Designing a minibinder against an Acidobacteriota arginine repressor

An aspartate in a loop is the most distinctive residue of this site on the arginine repressor from an Acidobacteriota bacterium, placing a negative charge beside a stretch of methionine and proline side chains. The binder has 63 residues in three helices. All structures and binding effects here are inferred by computation, and none has been observed experimentally.

Target sequence: MDKRERQRTILRLIQTERITSQERLRRKLDKQGFKVTQATLSRDLRELHVIKTATGEGAYKYTVMDQWMGLPIRQCEVSGNLLVVRTDAGMAAPVAYKIDELSIPGVLGTVAGEDTLLVVVAEGYDARGVRRELWNRAGETET

Starting binder sequence: PSPPVLLFEALLEEADEMSLDEFLYVYFEIKDYVIEEYGEEAHIEARKELAPKFQEFFARVLQ

The predicted pose of the binder on its target:
């Protein structure tokens, strides 16, 4: 069916109803004539920047995110062909995962500890350039 | 436990039902609230206290 109309319906539903799970949203879409898998629905929510947020009552609901929030990076320093990235405590692994997803040219891979991760930059690439590209794509406002 | 710790623990209790993007959004919502209401040092201490639990969770789900 029409992807644009399906996604418009998703936005209408989450803005007019309190929907607390992806299966509930899928069922409501089914009642509107949109038969989708959970995988398709997950991709739609990602494309629409829809996330779960806390309600203040101990539950979560779907919300349209107004802007990209970035990554909890506290520092990023260059040492040769390495970027040494400091994160909020306990967040190095998810940060490394997101950095790998960015597929920045020159990044060979990442290694994460608890609050520190290393970004390995390939020979022939400028680690300072990779750091700049990381900041541009990550959206974190602090250095 | 302190209010900042309780808020981050509540996030972790719901984390299995979240995508990473959803988790990060809620994480920043809690971080901003904690810093505004209790200060940056309270945020840092809560994060240090909960870091092992967060690391253990991500080791499990990001394989």
């Amino acid at each position: 069916m029409d992807k644009r109309e399906r996604q418009r319906t998703i936005l209408r539903l989450i803005q007019t109803e309190r929907i607390t799970s992806q299966e509930r949203l899928r069922r409501k879409l089914d009642k509107q004539g949109f038969k989708v898998t959970q995988a398709t629905l997950s991709r739609d929510l990602r494309e629409l920047h829809v996330i779960k947020t806390a309600t203040g009552e101990g539950a979560y609901k779907y919300t349209v995110m107004d802007q990209w929030m970035g990554l909890p990076i506290r520092q990023c320093e260059v040492s040769g062909n390495l970027l040494v990235v400091r994160t909020d405590a306990g967040m190095a692994a998810p940060v490394a995962y997101k950095i790998d997803e960015l597929s920045i040219p020159g990044v060979l891979g990442t290694v994460a500890g608890e609050d520190t991760l290393l970004v390995v930059v390939a020979e022939g690439y400028d680690a300072r350039g990779v750091r700049r590209e990381l900041w541009n794509r990550a959206g974190e406002t602090e250095t | 436990p302190s209010p900042p710790v309780l808020l981050f623990e509540a996030l972790l209790e719901e984390a299995d039902e979240m995508s990473l993007d959803e988790f990060l959004y809620v994480y920043f919502e809690i971080k901003d609230y904690v810093i505004e209401e209790y200060g940056e040092e309270a945020h840092i201490e809560a994060r240090k206290e909960l870091a092992p639990k967060f690391q253990e969770f991500f080791a499990r789900v990001l394989q």

At the start, binder helix 2 reaches from target Lys98 to Asp88, while helix 3 lies along target Ala89, Met91, Pro94 and Glu114. Every change is in the binder, and each design is built on and compared with the best design so far.

1. The changes are p.Glu22Asp, p.Phe28Tyr and p.Phe58Leu. Glu22 rests against target Ile51, Phe28 against the target loop from Met69 to Pro72, and Phe58 against target Pro94. The modelled interface deteriorates sharply. No reliable binding position emerges, possibly because the added hydroxyl or the smaller leucine disturbs nonpolar packing.

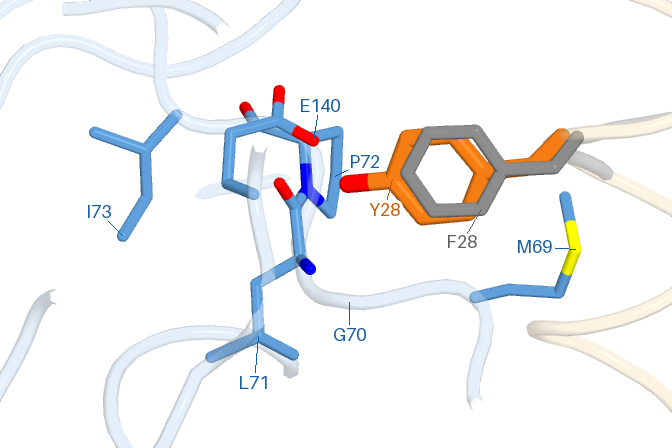
The p.Phe28Tyr change near target Met69 to Ile73, overlaid on the earlier pose, with the old side chain gray, the new one orange and target residues blue. Dashes in these pictures mark polar contacts in a single prediction; the text follows the consensus of the predictions, so the two can differ.

2. This design pairs p.Glu40Lys with p.Phe54Tyr. Glu40 only grazes target Arg74, while Phe54 covers target Gly90 and Met91. The pair is predicted to be neutral and is not kept. The binder shifts and Lys40 has no stable partner, but Tyr54 covers the same residues, suggesting room for a hydroxyl on this ring.

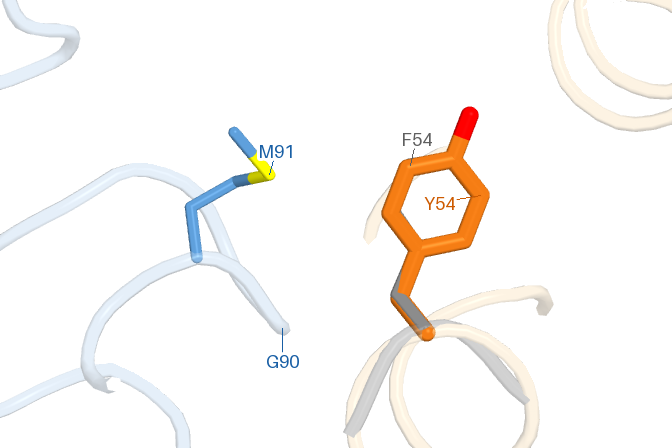
The p.Phe54Tyr change beside target Gly90 and Met91.

3. Here p.Val26Glu, p.Tyr27Val and p.Gln55Leu come together. Val26 brushes target Lys52, Thr53 and Tyr60, and Gln55 meets target Glu114. Tyr27 lies against target Pro72, Asp88 and Met91, hydrogen bonding to the aspartate. The set is predicted to be strongly deleterious. The binder cannot be placed reliably, perhaps because valine has neither tyrosine's reach nor its hydroxyl.

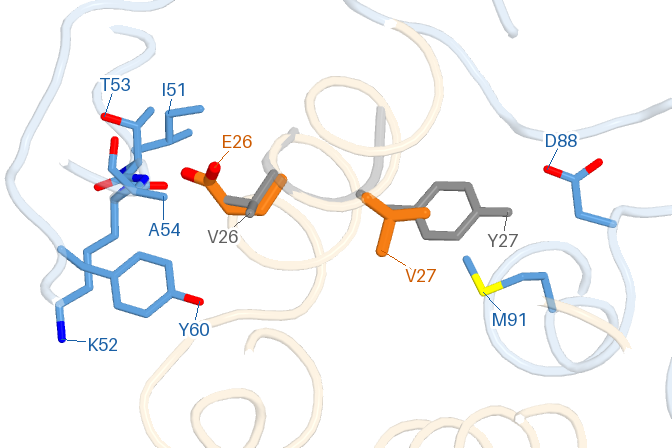
The p.Val26Glu and p.Tyr27Val changes near target Lys52, Tyr60, Asp88 and Met91.

4. The changes p.Glu14Lys, p.Arg47His and p.Phe58Leu affect, respectively, a contact with target Tyr60, a hydrogen bond to the target Ala89 backbone and a contact with target Pro94. The modelled interface deteriorates severely, leaving no trustworthy pose. Shortening two contact residues on helix 3 may loosen that whole side.

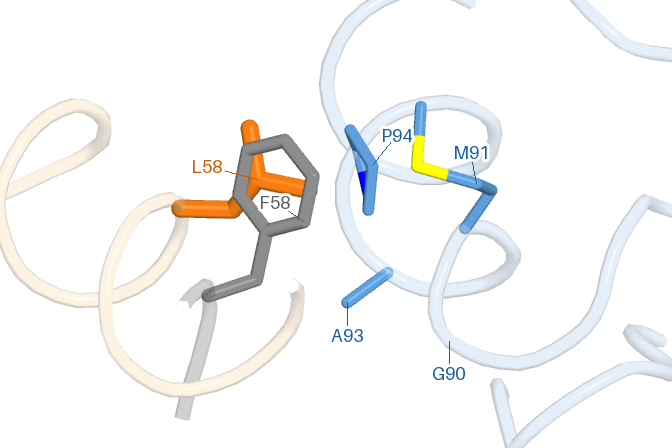
The p.Phe58Leu change beside target Met91, Ala93 and Pro94.

5. This design carries p.Tyr27Arg, p.His43Gln and p.Leu62Val. Tyr27 bonds to target Asp88, which His43 just reaches, and Leu62 sits against target Ala93, Pro94 and Tyr97. The combination is predicted to be highly deleterious, and its placement is uncertain. Arginine could in principle pair with the aspartate, but may replace the ring's packing poorly, while valine shortens the binder's reach near its C terminus.

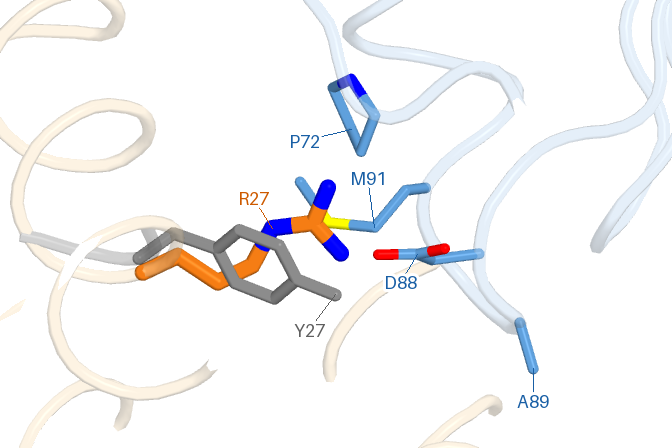
The p.Tyr27Arg change among target Pro72, Asp88 and Met91.

6. The changes are p.Glu14Asp, p.Leu20Gln and p.Phe28Met. Glu14 touches target Tyr60, Leu20 touches target Pro94, Tyr97 and Lys98, and Phe28 covers target Met69 to Pro72. The modelled interface deteriorates. Asp14 loses its partner, Gln20 keeps only Tyr97, and Met28 misses Met69. Thinner packing probably contributes, as may repulsion from binder Asp21 coming close to target Glu101.

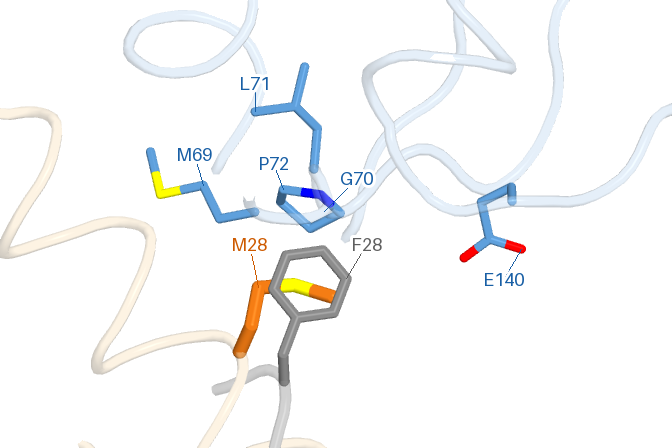
The p.Phe28Met change against target Met69 to Pro72.

7. In helix 3, p.His43Phe accompanies p.Ala51Ser. His43 makes glancing contact with target Asp88, and Ala51 sits against target Ala89 and Glu114. The modelled interface improves, and both changes are carried forward. Phe43 rests more fully on Asp88, while Ser51 retains alanine's contacts and adds hydrogen bonds to the target's Gly90 backbone and Glu114. Binder Phe23 loses contact with target Met91. A small hydroxyl plausibly suits this polar spot, though neither change is tested alone.

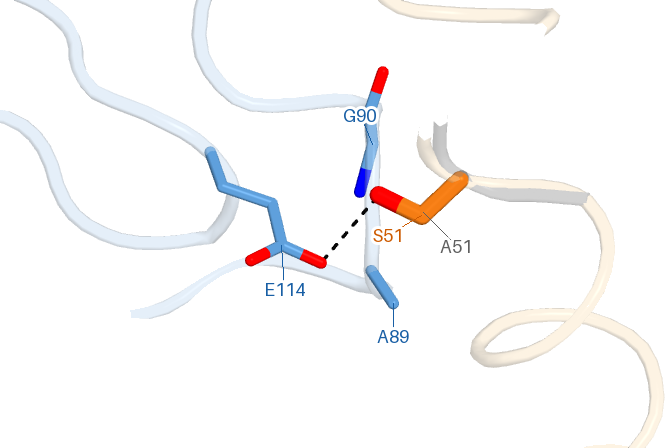
The p.Ala51Ser change beside target Ala89, Gly90 and Glu114.

8. This design combines p.Tyr27Phe, p.Phe58Met and p.Leu62Glu. Tyr27 bonds to target Asp88, Phe58 now covers target Met91 and Pro94, and Leu62 meets target Ala93, Pro94 and Tyr97. The result is predicted to be strongly deleterious, with no dependable pose. Removing the hydroxyl and putting a charge on a nonpolar patch are both plausible causes.

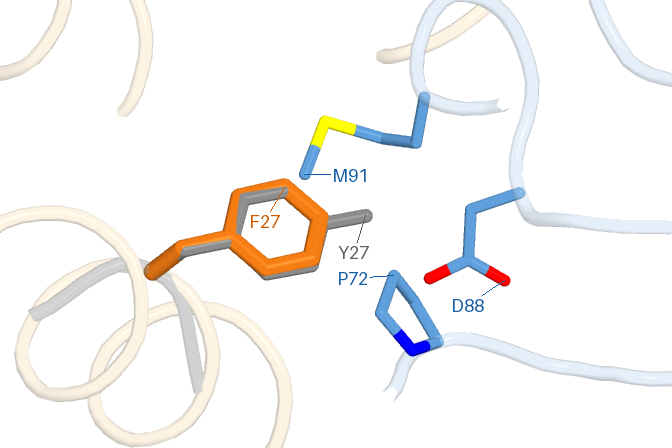
The p.Tyr27Phe change near target Pro72, Asp88 and Met91.

9. Next come p.Met18Phe, p.Glu22Asp and p.Leu62Met. In the best design so far, Met18 and Glu22 have no lasting target contact, while Leu62 touches target Ala93, Pro94 and Tyr97. The modelled interface deteriorates. The binder shifts, yet Met62 keeps the same partners and the other two still have none, so the contacts do not explain the loss.

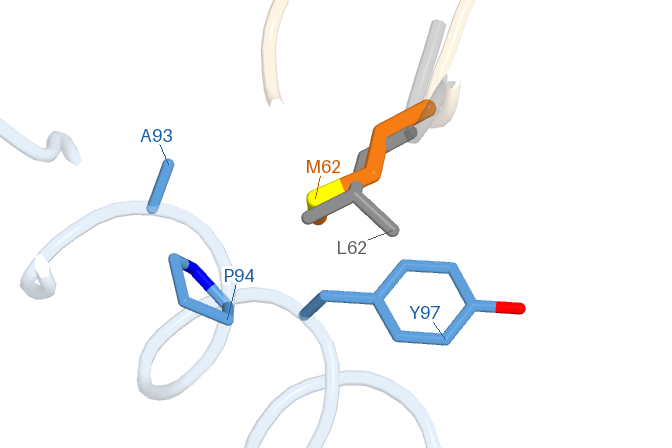
The p.Leu62Met change against target Ala93, Pro94 and Tyr97.

10. Here the changes are p.Glu14Asp, p.Phe58Leu and p.Leu62Met. Glu14 no longer has a regular partner, whereas Phe58 and Leu62 share target Pro94. The modelled interface deteriorates greatly, and no convincing arrangement is found. Altering both neighbours of that proline may spoil a fit that relies on a broad aromatic face.

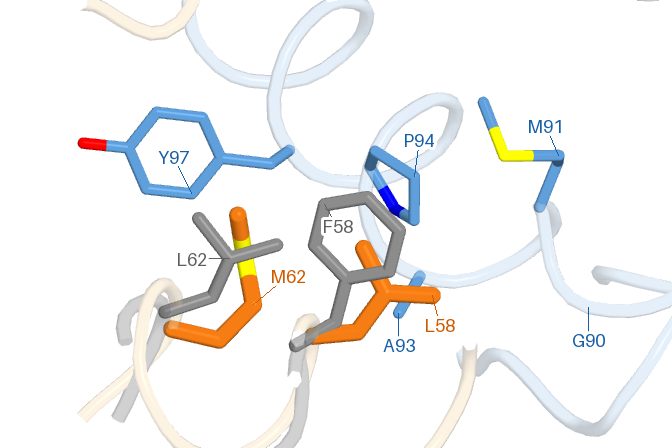
The p.Leu62Met and p.Phe58Leu changes near target Met91, Pro94 and Tyr97.

11. Helix 2 receives p.Val26Arg, p.Tyr27Phe and p.Glu29Asp. Of the old residues, only Tyr27 consistently engages the target, at Pro72, Asp88 and Met91. The set is predicted to be severely deleterious, and the pose is unresolved. Suspicion falls on the missing tyrosine hydroxyl, although aspartate could also weaken the helix.

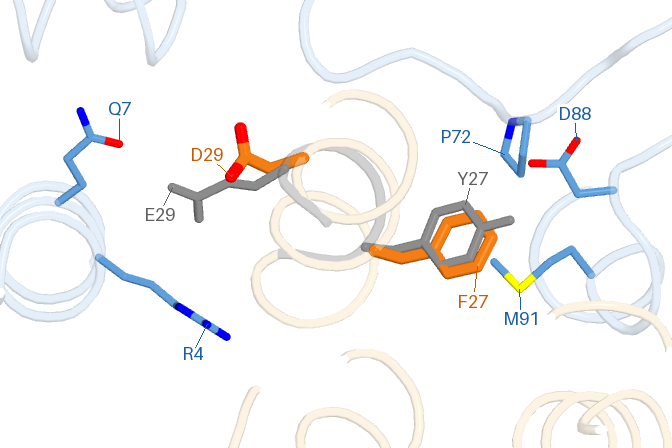
The p.Tyr27Phe and p.Glu29Asp changes with target Arg4, Gln7, Pro72, Asp88 and Met91.

12. This design has p.Leu20Glu, p.Phe28Val and p.Phe54Met. Leu20 lies on target Pro94, Tyr97 and Lys98, Phe28 on target Gly70 to Pro72, and Phe54 on target Met91. The modelled interface deteriorates sharply. The binder finds no settled position, probably because hydrophobic packing is disturbed in several places at once.

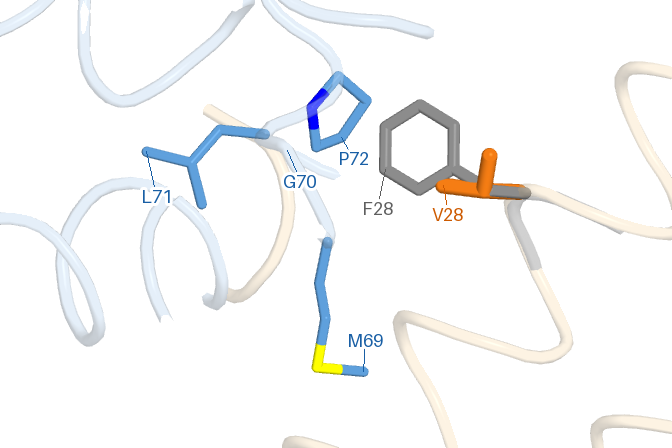
The p.Phe28Val change beside target Met69 to Pro72.

13. The pair here is p.Met18Glu and p.Phe43Lys. Met18 lacks a stable partner, and Phe43 leans on target Asp88. Together they are predicted to be highly deleterious, with no credible pose. A positive charge near the aspartate is apparently not enough, though the new glutamate may also be responsible.

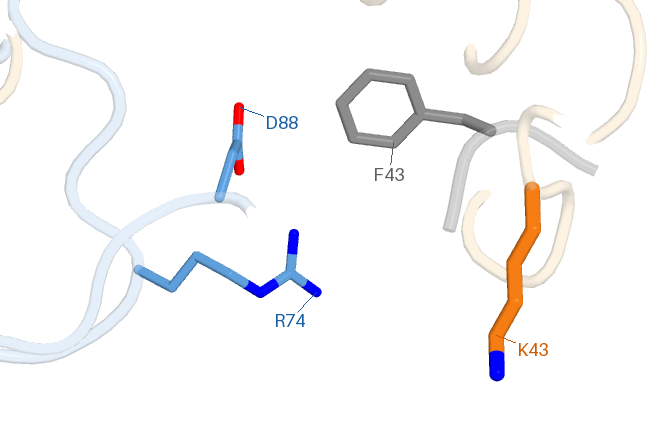
The p.Phe43Lys change near target Arg74 and Asp88.

14. The changes p.Asp21Met and p.Tyr27Ile replace a salt bridge partner of target Lys98 and a hydrogen bond partner of target Asp88. The modelled interface deteriorates severely, and the binder's location becomes uncertain. Neither new side chain can make those polar interactions, which may leave both target charges poorly satisfied.

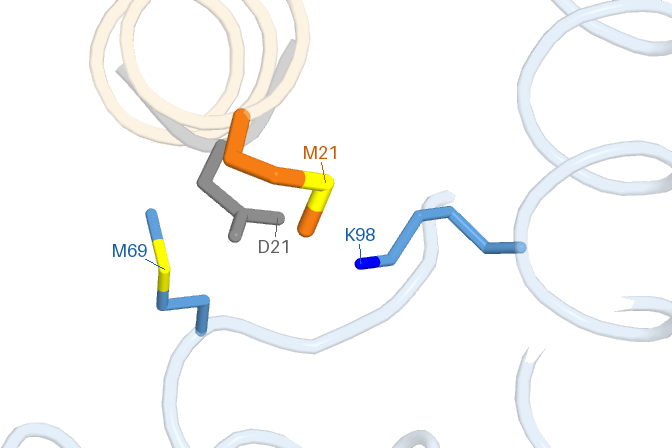
The p.Asp21Met change with target Met69 and Lys98.

15. This design joins p.Phe43Met with p.Arg47His. Phe43 touches target Asp88, and Arg47 hydrogen bonds to the target Ala89 backbone. The pair is predicted to be deleterious. Both new residues touch Asp88, but the backbone bond disappears and binder Tyr27 loses its packing and hydrogen bond with Asp88. The residues around this target loop seem to support one another.

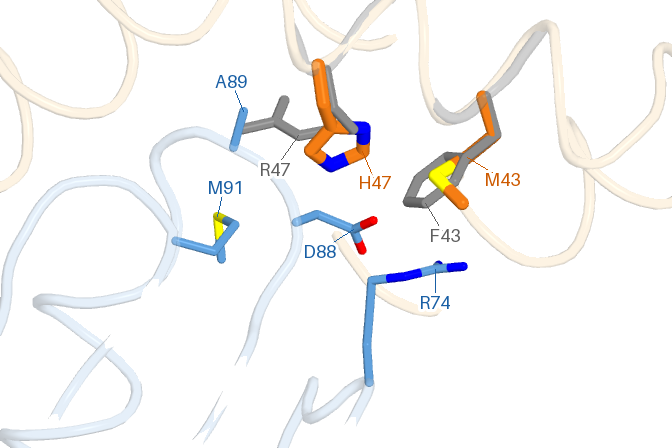
The p.Arg47His and p.Phe43Met changes near target Asp88 and Ala89.

16. The changes are p.Gln55Gly and p.Leu62Met. Gln55 lies against target Glu114, and Leu62 against target Ala93, Pro94 and Tyr97. The modelled interface deteriorates. Gly55 only skims target Gly90, although Met62 keeps leucine's partners and binder Phe23 regains target Met91. Glycine probably costs packing and helix stability, but every design containing Met62 has also fared worse.

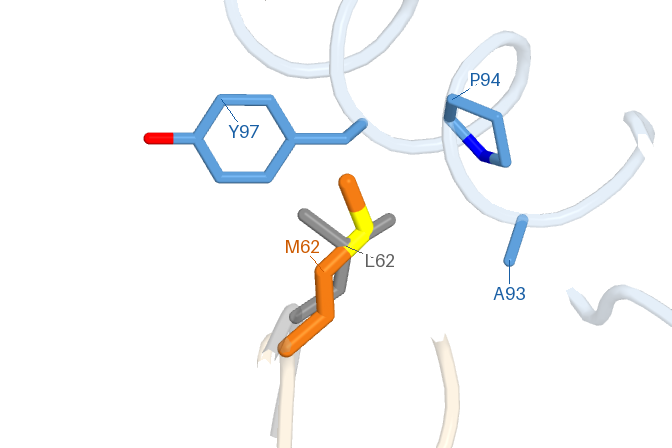
The p.Leu62Met change beside target Ala93, Pro94 and Tyr97.

17. Here p.Phe28His, p.Asp32Met and p.Gln55Met are combined. Phe28 covers target Gly70 to Pro72, Asp32 has no regular partner, and Gln55 meets target Glu114. The set is predicted to be beneficial, and all three are kept. The binder shifts, with His28 now touching target Ile51 and hydrogen bonding to the target Lys52 backbone. Met32 brushes target Tyr60, Met55 stays on Glu114, and binder Tyr25 gains target His49. A ring that can hydrogen bond may suit the target strand, but its share of the gain is unknown.

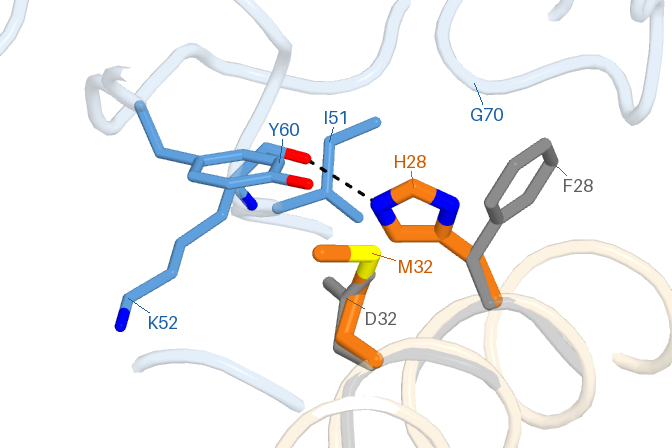
The p.Phe28His and p.Asp32Met changes near target Ile51, Lys52 and Tyr60.

18. Helix 3 receives p.Glu41Lys, p.Ile44Asp and p.Arg47Ala. Glu41 and Ile44 make no persistent target contact, while Arg47 bonds to the target Ala89 backbone. The design is predicted to be neutral and is not adopted. Lys41 remains unengaged and Ala47 hardly reaches Ala89, but Asp44 forms a salt bridge with target Arg74 and binder Phe54 picks up target Gly90. These gains may offset the lost hydrogen bond.

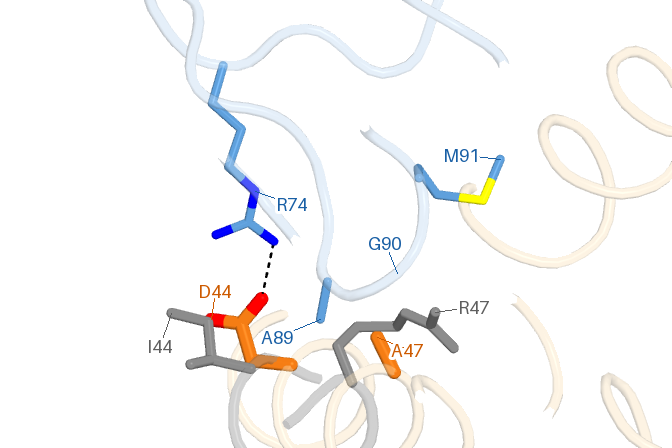
The p.Arg47Ala and p.Ile44Asp changes near target Arg74 and Ala89.

The best design overall is design 17, carrying p.Phe28His, p.Asp32Met, p.His43Phe, p.Ala51Ser and p.Gln55Met. Its interface is modelled with confidence and improves on the starting one.

Final binder sequence: PSPPVLLFEALLEEADEMSLDEFLYVYHEIKMYVIEEYGEEAFIEARKELSPKFMEFFARVLQ

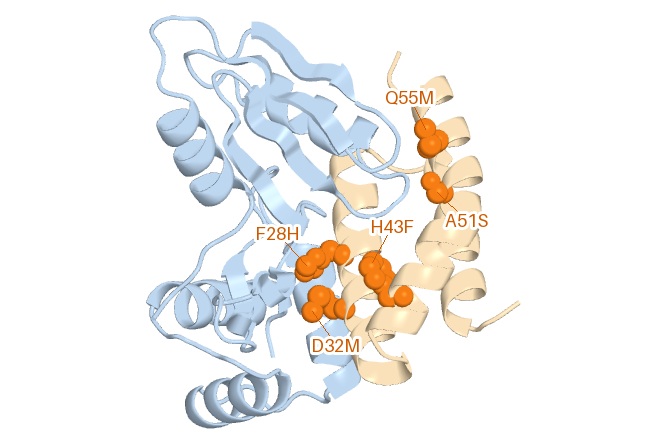
The final complex, with the target pale blue, the binder pale orange and side chains that differ from the start as orange spheres.

For this target, the predictions favor a binder that surrounds the loop from Asp88 to Met91. Binder Tyr27 supplies a ring and a hydrogen bond to Asp88, Lys31 a salt bridge, and Phe43 packing. Ser51 offers a small hydroxyl near target Gly90 and Glu114, with a long side chain at binder position 55 resting on that glutamate. Binder Arg47 bonds to the loop's backbone, though it appears replaceable when Asp44 pairs with target Arg74.

They also favor hydrophobic cover from binder Leu20, Phe54, Phe58 and Leu62 across target Met91, Pro94 and Tyr97, with binder Asp21 and Leu24 meeting target Lys98. Near target Ile51, the preferred side chains are rings that both pack and bond to the backbone, as binder Tyr25 and His28 do.

Because the changes always come in groups, lessons about single positions are tentative. Within that limit, the predictions argue against replacing binder Tyr27, Phe58 or Leu62, making position 20 polar, removing the ring at 28 or 43, and putting glycine at 55.